The binder, an antibody Fv, covers a surface of strands, loops and adjoining helices on a SET domain-containing protein from Gammaproteobacteria. Aromatic and aliphatic side chains lie there among charged ones.

Target sequence: MLLVAHYVDRSPIEGLGLYCARDLRAGEPVYRYDWRFVMVMSDAEVRALPEPMRESVLRYSFRGRGEARLTGAMYYCADDSRYMNHADQPSTLWIAERNEYVAARDLPAGSELTCDYRDFCEPEDCEFELR

Starting design: VH: QVQLVQSGAEVKKPGESLKISCKGSGYDLTYSWYGWVRQKPGKGLEWVGIIYIDDSFIRYSPSFQGLVTFSADKSSSTAYLQWSSLQASDTAIYYCARLQQGFGYTYIDVWGQGTTVTVSS VL: QSVLTQPPSASGTPGQRVTISCSGGSSNIGILGRNWYQQLPATAPKLLIYNANTRPSGVSDRFSGSKSGTSASLAISGLQSVDEADYFCAALLINGFEILFGGGTKLTVL

Modelled complex:
């Protein structure tokens, strides 16, 4: 779940992006994993969804990495965190011991919140280009 | 470094109420999911349910719904397990547990030492 | 419902490698991860393996885990008398809050 004031807008990276609505300090928690706000679905459940919802799930979900990927499930963030784009030098960093993304540096209001998709996707599952 | 310290053993009669505690220490545990696990004498582990310390969001396992009550004190990082009317079948060791959660995983990373509850006439 | 099935007992001699199985039902797409807990006599359980194959800090590398589909295994190499304990596998149900425990395996070191 997102922990900071935010908004969704068009992104120069891809499609829609996530933006902070206030200044963030380096190390400030931005996102914390919470099972209540992450939908877990099988391939069969996703295929059974109405077309608009199926498109959204296929676009914004991920299969996880390592053990998480071995479950065969799809993970769909039920909040605006699903709009967080990938960056090689992201504005947020994963802190495994806390299950959080934190601000990688001081971020003025209007900064795009980005993460490294390799934190939760295997390289073969990532839809971004490494250019 | 996280520790869970539970209240001491309890000997009760059927029909009496009881509240046992689990105090967390070590790190900021405000945003921690706590769970309770029952182990009857000579038996395996049974999941009782989960509580979020920050907002006291609660879910019980279906077999425990209506049998126990969870509560928490956010300021002291303490979770509570409570019975309004104990039965002999509630005789067990009750463990508190801290959950680690992430995308596609949940596990108990810290266990309390257990609280032995004995309910007898 | 969802069930994790373990053999009720296992045994080995010191130095041997022992494997404990944990099988889920075929309909349990809602089993997330596979974890193992060791319960020594008269003690609280402790985490031994999480996410099928990961050891937390302080757990001996004699313990290893694996998973294939709905089946998981705990292996103990170089068996020692101190390994005599109950071993429980566990998974999270897809409802996000229930931990499903296996029935446990009592390991005897001969």
């Amino acid at each position: 779940m997102l922990l900071v004031a935010h908004y969704v807008d068009r992104s120069p990276i891809e499609g829609l992006g996530l933006y902070c609505a206030r200044d963030l300090r380096a190390g400030e928690p931005v996102y914390r994993y919470d099972w209540r706000f992450v939908m877990v679905m099988s391939d069969a459940e996703v295929r059974a969804l109405p077309e608009p919802m199926r498109e959204s799930v296929l676009r914004y979900s991920f299969r996880g990495r390592g053990e998480a990927r071995l479950t065969g499930a799809m993970y769909y963030c039920a909040d605006d965190s699903r709009y967080m784009n990938h960056a090689d030098q992201p504005s947020t960093l994963w802190i495994a011991e806390r299950n959080e993304y934190v601000a990688a540096r001081d971020l003025p209001a209007g900064s795009e919140l980005t993460c490294d998709y390799r934190d939760f996707c295997e390289p073969e599952d990532c839809e971004f280009e490494l250019r | 470094q996280v520790q869970l310290v539970q209240s001491g053993a309890e000997v009760k009669k059927p029909g009496e109420s009881l509240k046992i505690s689990c105090k967390g220490s070590g790190y900021d545990l405000t945003y921690s999911w706590y769970g309770w696990v029952r182990q009857k004498p000579g038996k395996g582990l049974e999941w009782v349910g989960i509580i979020y310390i920050d907002d006291s969001f609660i879910r019980y396992s279906p077999s425990f719904q209506g049998l126990v009550t969870f509560s928490a004190d956010k300021s002291s990082s303490t979770a509570y397990l409570q019975w309004s009317s104990l039965q002999a079948s509630d005789t067990a060791i009750y463990y508190c547990a801290r959950l680690q959660q992430g995308f596609g995983y949940t596990y108990i990373d810290v266990w309390g030492q257990g609280t032995t509850v004995t309910v007898s006439s | 419902q969802s069930v994790l099935t373990q053999p009720p007992s296992a045994s080995g001699t010191p130095g041997q490698r022992v494997t404990i199985s944990c099988s889920g039902g075929s309909s349990n797409i809602g089993i997330l991860g596979r974890n193992w807990y060791q319960q020594l006599p008269a003690t609280a359980p402790k985490l031994l393996i999480y996410n099928a194959n990961t050891r937390p800090s302080g757990v001996s590398d004699r313990f290893s885990g694996s998973k294939s589909g709905t089946s998981a295994s705990l292996a103990i190499s170089g068996l020692q008398s101190v390994d005599e304990a109950d071993y429980f596998c566990a998974a999270l149900l897809i409802n996000g809050f229930e931990i499903l425990f296996g029935g446990g395996t009592k390991l005897t070191v001969l």

All structures and binding changes described here are computational predictions, not laboratory measurements. Numbering runs sequentially along each chain and follows no antibody scheme. Binder residues are labelled heavy or light, and each trial modifies the best design so far.

## Trial 1

With heavy p.Tyr31Arg and p.Phe103Ile, predicted affinity comes out ahead of the starting design, and both mutations are kept. In CDR-H3, heavy Phe103 lies against target Tyr31, Tyr33, Val38 and Phe62, whereas isoleucine meets target Tyr33, Phe62 and Tyr75. The smaller, branched side chain may suit this aromatic cluster. Heavy Ile50 also gains contact with target Trp35. Heavy Arg31, like the tyrosine, rests on target Arg32, now pairing like charges.

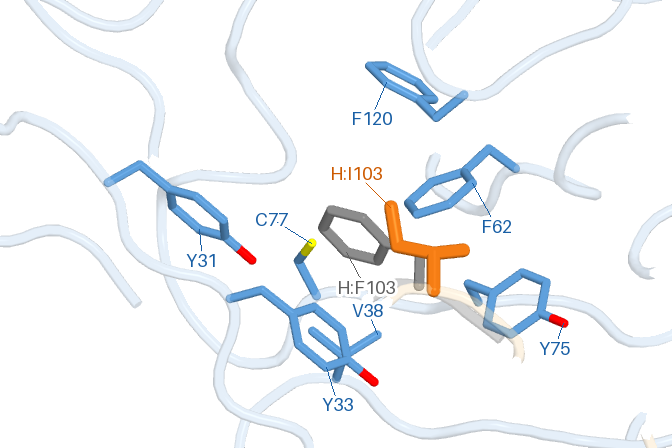
Heavy p.Phe103Ile, with the old side chain gray, the new one orange, and target residues including Tyr33, Phe62 and Tyr75 blue. Dashes in these pictures mark polar contacts in a single prediction; some don't hold up in repeat predictions, and the text doesn't count them.

## Trial 2

For heavy p.Asp55Trp and p.Arg59Val, the modelled consequence for complex formation is a large loss. Heavy Asp55 originally forms a salt bridge with target Arg36, while heavy Arg59 only grazes target Trp35. The variant cannot be placed reliably, but removal of the complementary charge is a plausible cause.

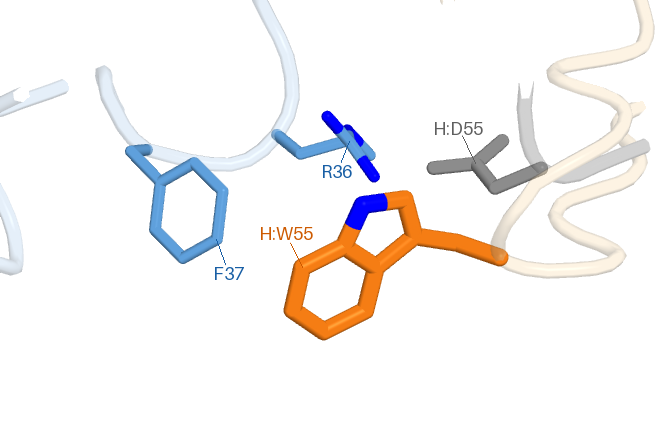
Heavy p.Asp55Trp beside target Arg36 and Phe37.

## Trial 3

Heavy p.Trp33Phe and p.Phe57Trp accompany light p.Ile31Leu and p.Ala52Asn. The predicted outcome is a gain of affinity, and all are retained. Heavy Phe33 preserves packing against target Trp35 and Arg36, while heavy Trp57 keeps only the latter. Light position 31, previously without lasting contact, now reaches target Ser42 and Ala73 and hydrogen-bonds through its backbone to target Thr71.

Where light Ala52 merely brushes target Glu67, light Asn52 and Asn53 both hydrogen-bond to it. These amides may compensate for the lost salt bridge from light Lys67 to that carboxylate. Light Leu32 also leaves target Thr71.

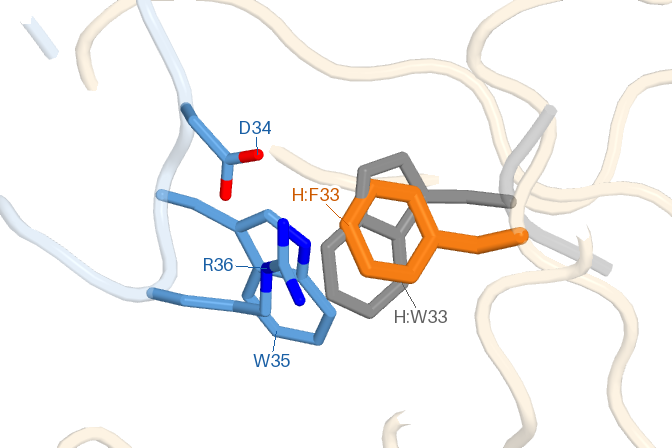
Heavy p.Trp33Phe with target Asp34, Trp35 and Arg36.

## Trial 4

The net result of heavy p.Phe33Ser and p.Trp57Gln is much poorer predicted binding. Beforehand, both rings lie against target Arg36, and heavy Phe33 also meets target Trp35. No dependable complex emerges, possibly because smaller polar side chains cannot replace these broad packing surfaces.

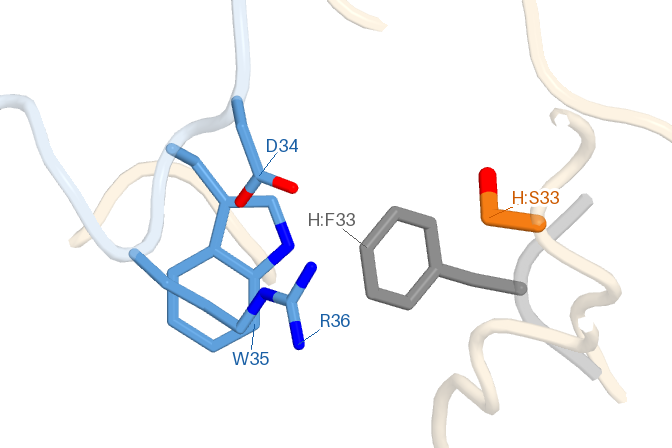
Heavy p.Phe33Ser with target Asp34, Trp35 and Arg36.

## Trial 5

With heavy p.Tyr34Ile and light p.Gly30Ala, computed affinity appears higher than that of the best design so far, and both carry forward. Neither new residue touches the target consistently, and light position 30 gives up a marginal contact with target Thr71. The effect may be indirect: light Ile29 now meets target Ser42 and Ala73, light Leu31 leaves that serine, and light Asn52 settles against target Glu67.

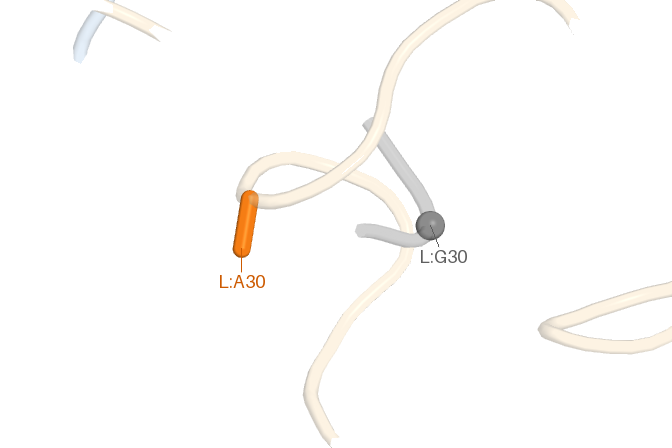
Light p.Gly30Ala, with the old binder overlaid on the new pose and no target residue near enough to draw.

## Trial 6

With heavy p.Arg31Phe and p.Tyr52Arg, predicted affinity comes out far behind the best design so far. The original side chains contact target Arg32 and Arg36, respectively, and their replacements have no trustworthy placement. Heavy Arg52 might repel target Arg36, although that mutation is not tested alone.

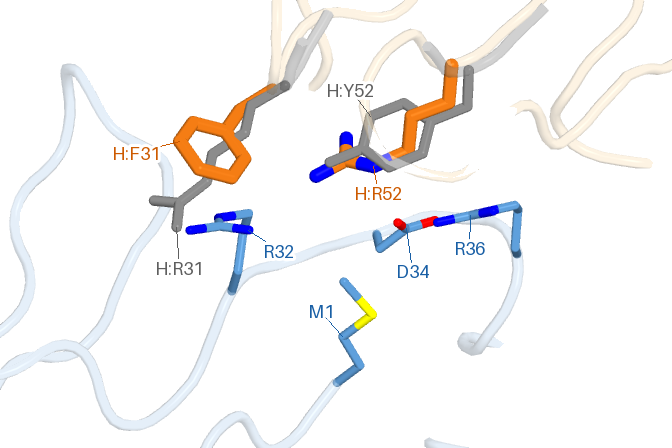
Heavy p.Tyr52Arg and p.Arg31Phe near target Arg32, Asp34 and Arg36.

## Trial 7

Heavy p.Phe33Tyr and light p.Ile29Thr make essentially no difference to modelled complex formation and are not adopted. The tyrosine retains packing against target Asp34 and Arg36, hydrogen-bonds to both, and reaches target Trp35. Light position 29 loses its contacts with target Ser42, Thr71 and Ala73, so the effects may cancel.

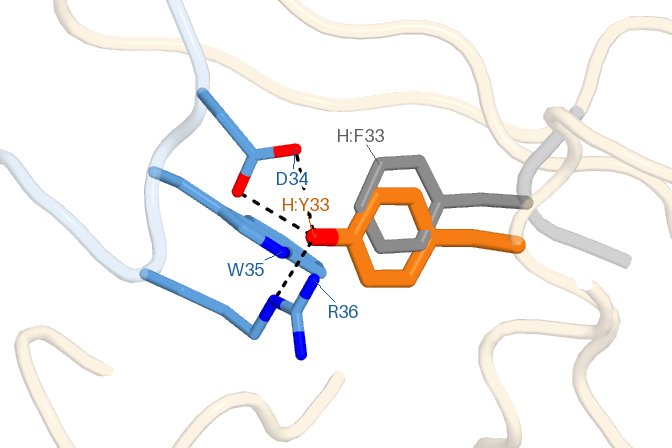
Heavy p.Phe33Tyr beside target Asp34, Trp35 and Arg36.

## Trial 8

The mutations are heavy p.Gly104Pro and p.Tyr105Val. The predicted outcome is a large loss of affinity, with no credible binding geometry. Existing contacts do not explain this, since heavy Gly104 only skims target Ala68 and Tyr75 and heavy Tyr105 has no steady target partner. The replacements may disturb the shape of CDR-H3.

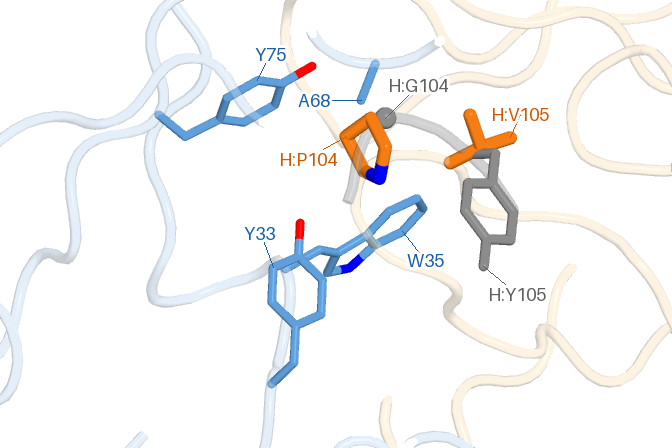
Heavy p.Gly104Pro and p.Tyr105Val with target Tyr33, Trp35, Ala68 and Tyr75.

## Trial 9

Taken together, heavy p.Tyr52Asp, p.Gly102Phe and p.Ile103Met with light p.Asn28Tyr give much poorer predicted binding. Before mutation, heavy Tyr52 contacts target Arg36 and heavy Ile103 occupies the aromatic cluster, while heavy Gly102 and light Asn28 graze target Tyr33 and Thr71, respectively. The new arrangement is uncertain. Crowding by heavy Phe102 is one of several possible causes.

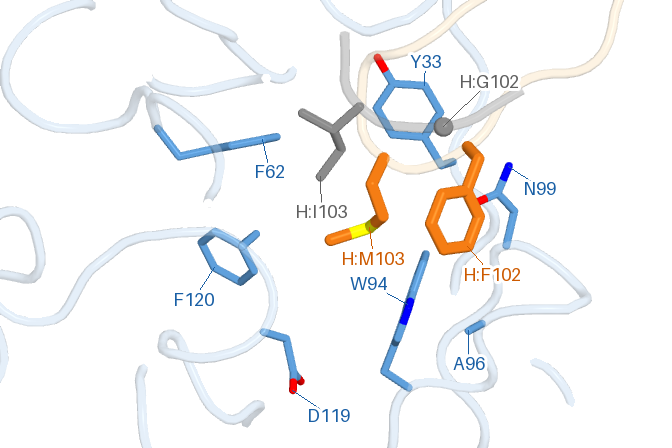
Heavy p.Ile103Met and p.Gly102Phe among target residues including Tyr33, Phe62 and Asn99.

## Trial 10

With heavy p.Thr106Val and light p.Phe97Ala, expected affinity seems higher, and both mutations are kept. Heavy Val106 sits against target Trp35, which threonine scarcely reaches, and exchanging hydroxyl for methyl plausibly suits the indole ring. Light position 97 loses contact with target Trp35 and Arg36, and heavy Phe33 leaves target Asp34. Light Leu31 takes over target Ser42 and Ala73 from light Ile29 and adds target Val40, so wider repacking may contribute.

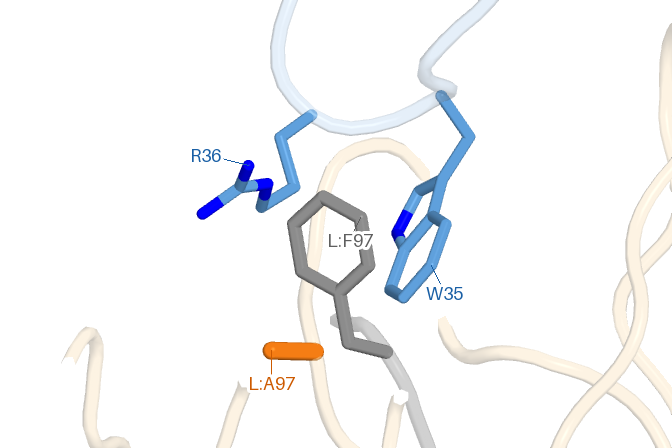
Light p.Phe97Ala beside target Trp35 and Arg36.

## Trial 11

With heavy p.Arg31Glu and p.Phe33Tyr, predicted affinity comes out about even with the best design so far, which stands. Heavy Glu31 replaces the like-charge pairing at target Arg32 with a salt bridge but approaches target Glu100, perhaps trading one repulsion for another. Heavy Tyr33 again adds hydrogen bonds to target Asp34 and Arg36 without evident net benefit.

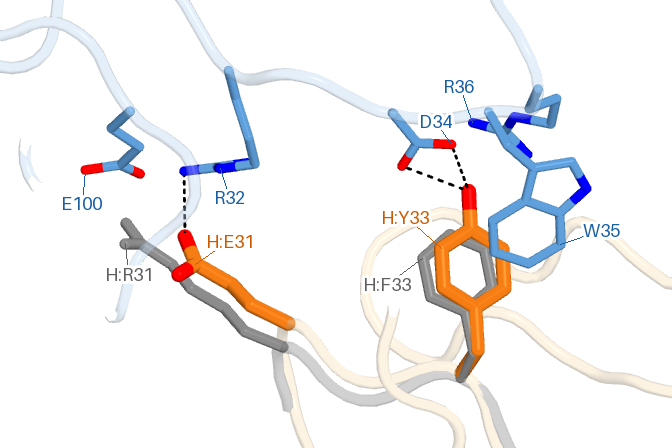
Heavy p.Phe33Tyr and p.Arg31Glu with target Arg32, Asp34, Arg36 and Glu100.

## Trial 12

For heavy p.Phe33Thr, p.Ile103Gly and p.Gly104Ala with light p.Asn51Leu, the computed consequence for complex formation is a large loss. No reliable structure results. Heavy Gly104 and light Asn51 have only marginal contacts to lose, but the other mutations remove the ring beside target Trp35 and Arg36 and the side chain in the aromatic cluster, probably weakening both patches.

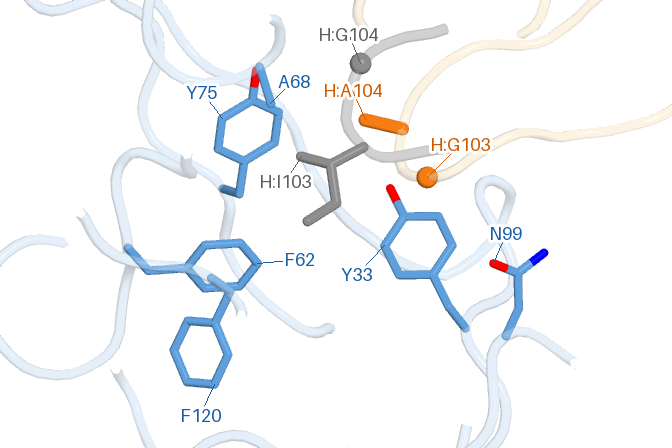
Heavy p.Ile103Gly and p.Gly104Ala near target Tyr33, Phe62, Ala68 and Tyr75.

## Trial 13

Heavy p.Tyr52Gln is paired with heavy p.Val106Met. The predicted outcome is essentially unchanged affinity, and neither is retained. Heavy position 52 is now peripheral with either side chain, and methionine maintains valine's packing against target Trp35, which may explain the tolerance. Light Ile29 replaces light Leu31 at target Ser42 and Ala73.

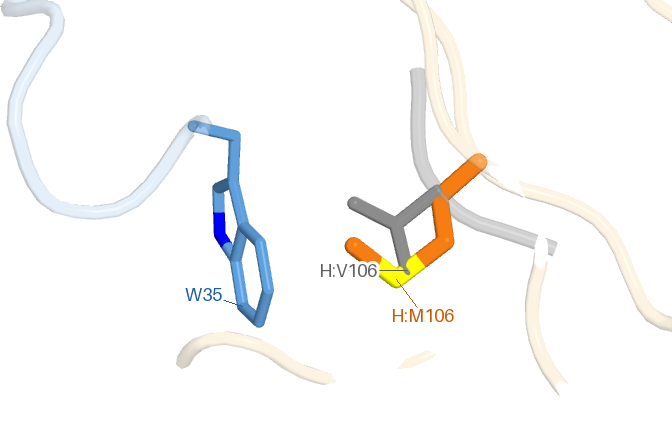
Heavy p.Val106Met beside target Trp35.

## Trial 14

The net result of heavy p.Asp55Glu and p.Gly102Ser with light p.Leu31His and p.Ile94Leu is much poorer predicted binding. Despite keeping its charge, heavy Glu55 loses the salt bridge to target Arg36, suggesting that length matters. Light His31 keeps target Ser42 but exchanges target Val40 and Ala73 for Met41, and light Leu94 largely withdraws from target Val40. Heavy Ser102, like glycine, only brushes target Tyr33, while heavy Phe33 and Ile50 lose target Trp35.

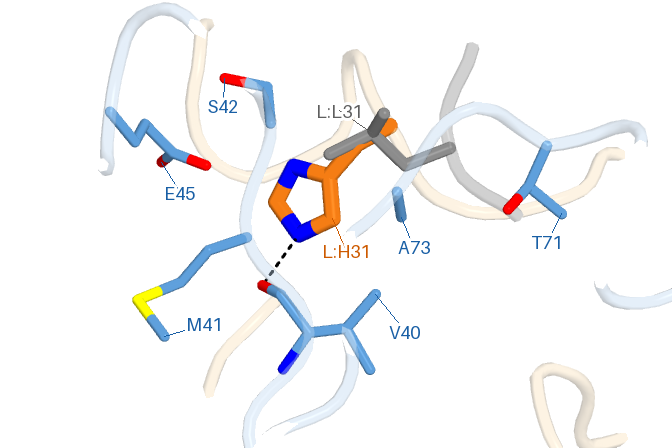
Light p.Leu31His with target Val40, Met41, Ser42 and Ala73.

## Final design and interface preferences

The best design overall arises in trial 10 and combines the mutations of trials 1, 3, 5 and 10. It is predicted to bind far better than the start, with moderate confidence in its interface.

Final design: VH: QVQLVQSGAEVKKPGESLKISCKGSGYDLTRSFIGWVRQKPGKGLEWVGIIYIDDSWIRYSPSFQGLVTFSADKSSSTAYLQWSSLQASDTAIYYCARLQQGIGYVYIDVWGQGTTVTVSS VL: QSVLTQPPSASGTPGQRVTISCSGGSSNIALLGRNWYQQLPATAPKLLIYNNNTRPSGVSDRFSGSKSGTSASLAISGLQSVDEADYFCAALLINGAEILFGGGTKLTVL

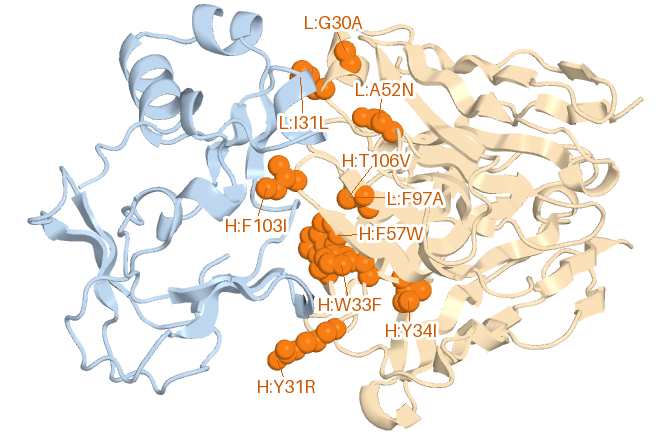
The whole final complex, with the target pale blue, the binder pale orange and side chains that differ from the start as orange spheres.

Because mutations are always tested in combination, individual preferences remain inferences. The predictions favor surrounding target Trp35 and Arg36 with aromatic rings at heavy 33 and 57, nonpolar side chains at heavy 50 and 106, and aspartate at heavy 55. They also favor isoleucine at heavy 103 against target Tyr33, Phe62 and Tyr75, aliphatic residues at light 31 and 94 against target Val40, and amides at light 52 and 53 facing target Glu67.

Added polar contacts from heavy 31 or 33 bring no evident predicted gain. The predictions disfavor combinations that put a small polar residue at heavy 33, introduce charge at heavy 52, replace heavy Asp55, or substitute the glycines flanking heavy Ile103.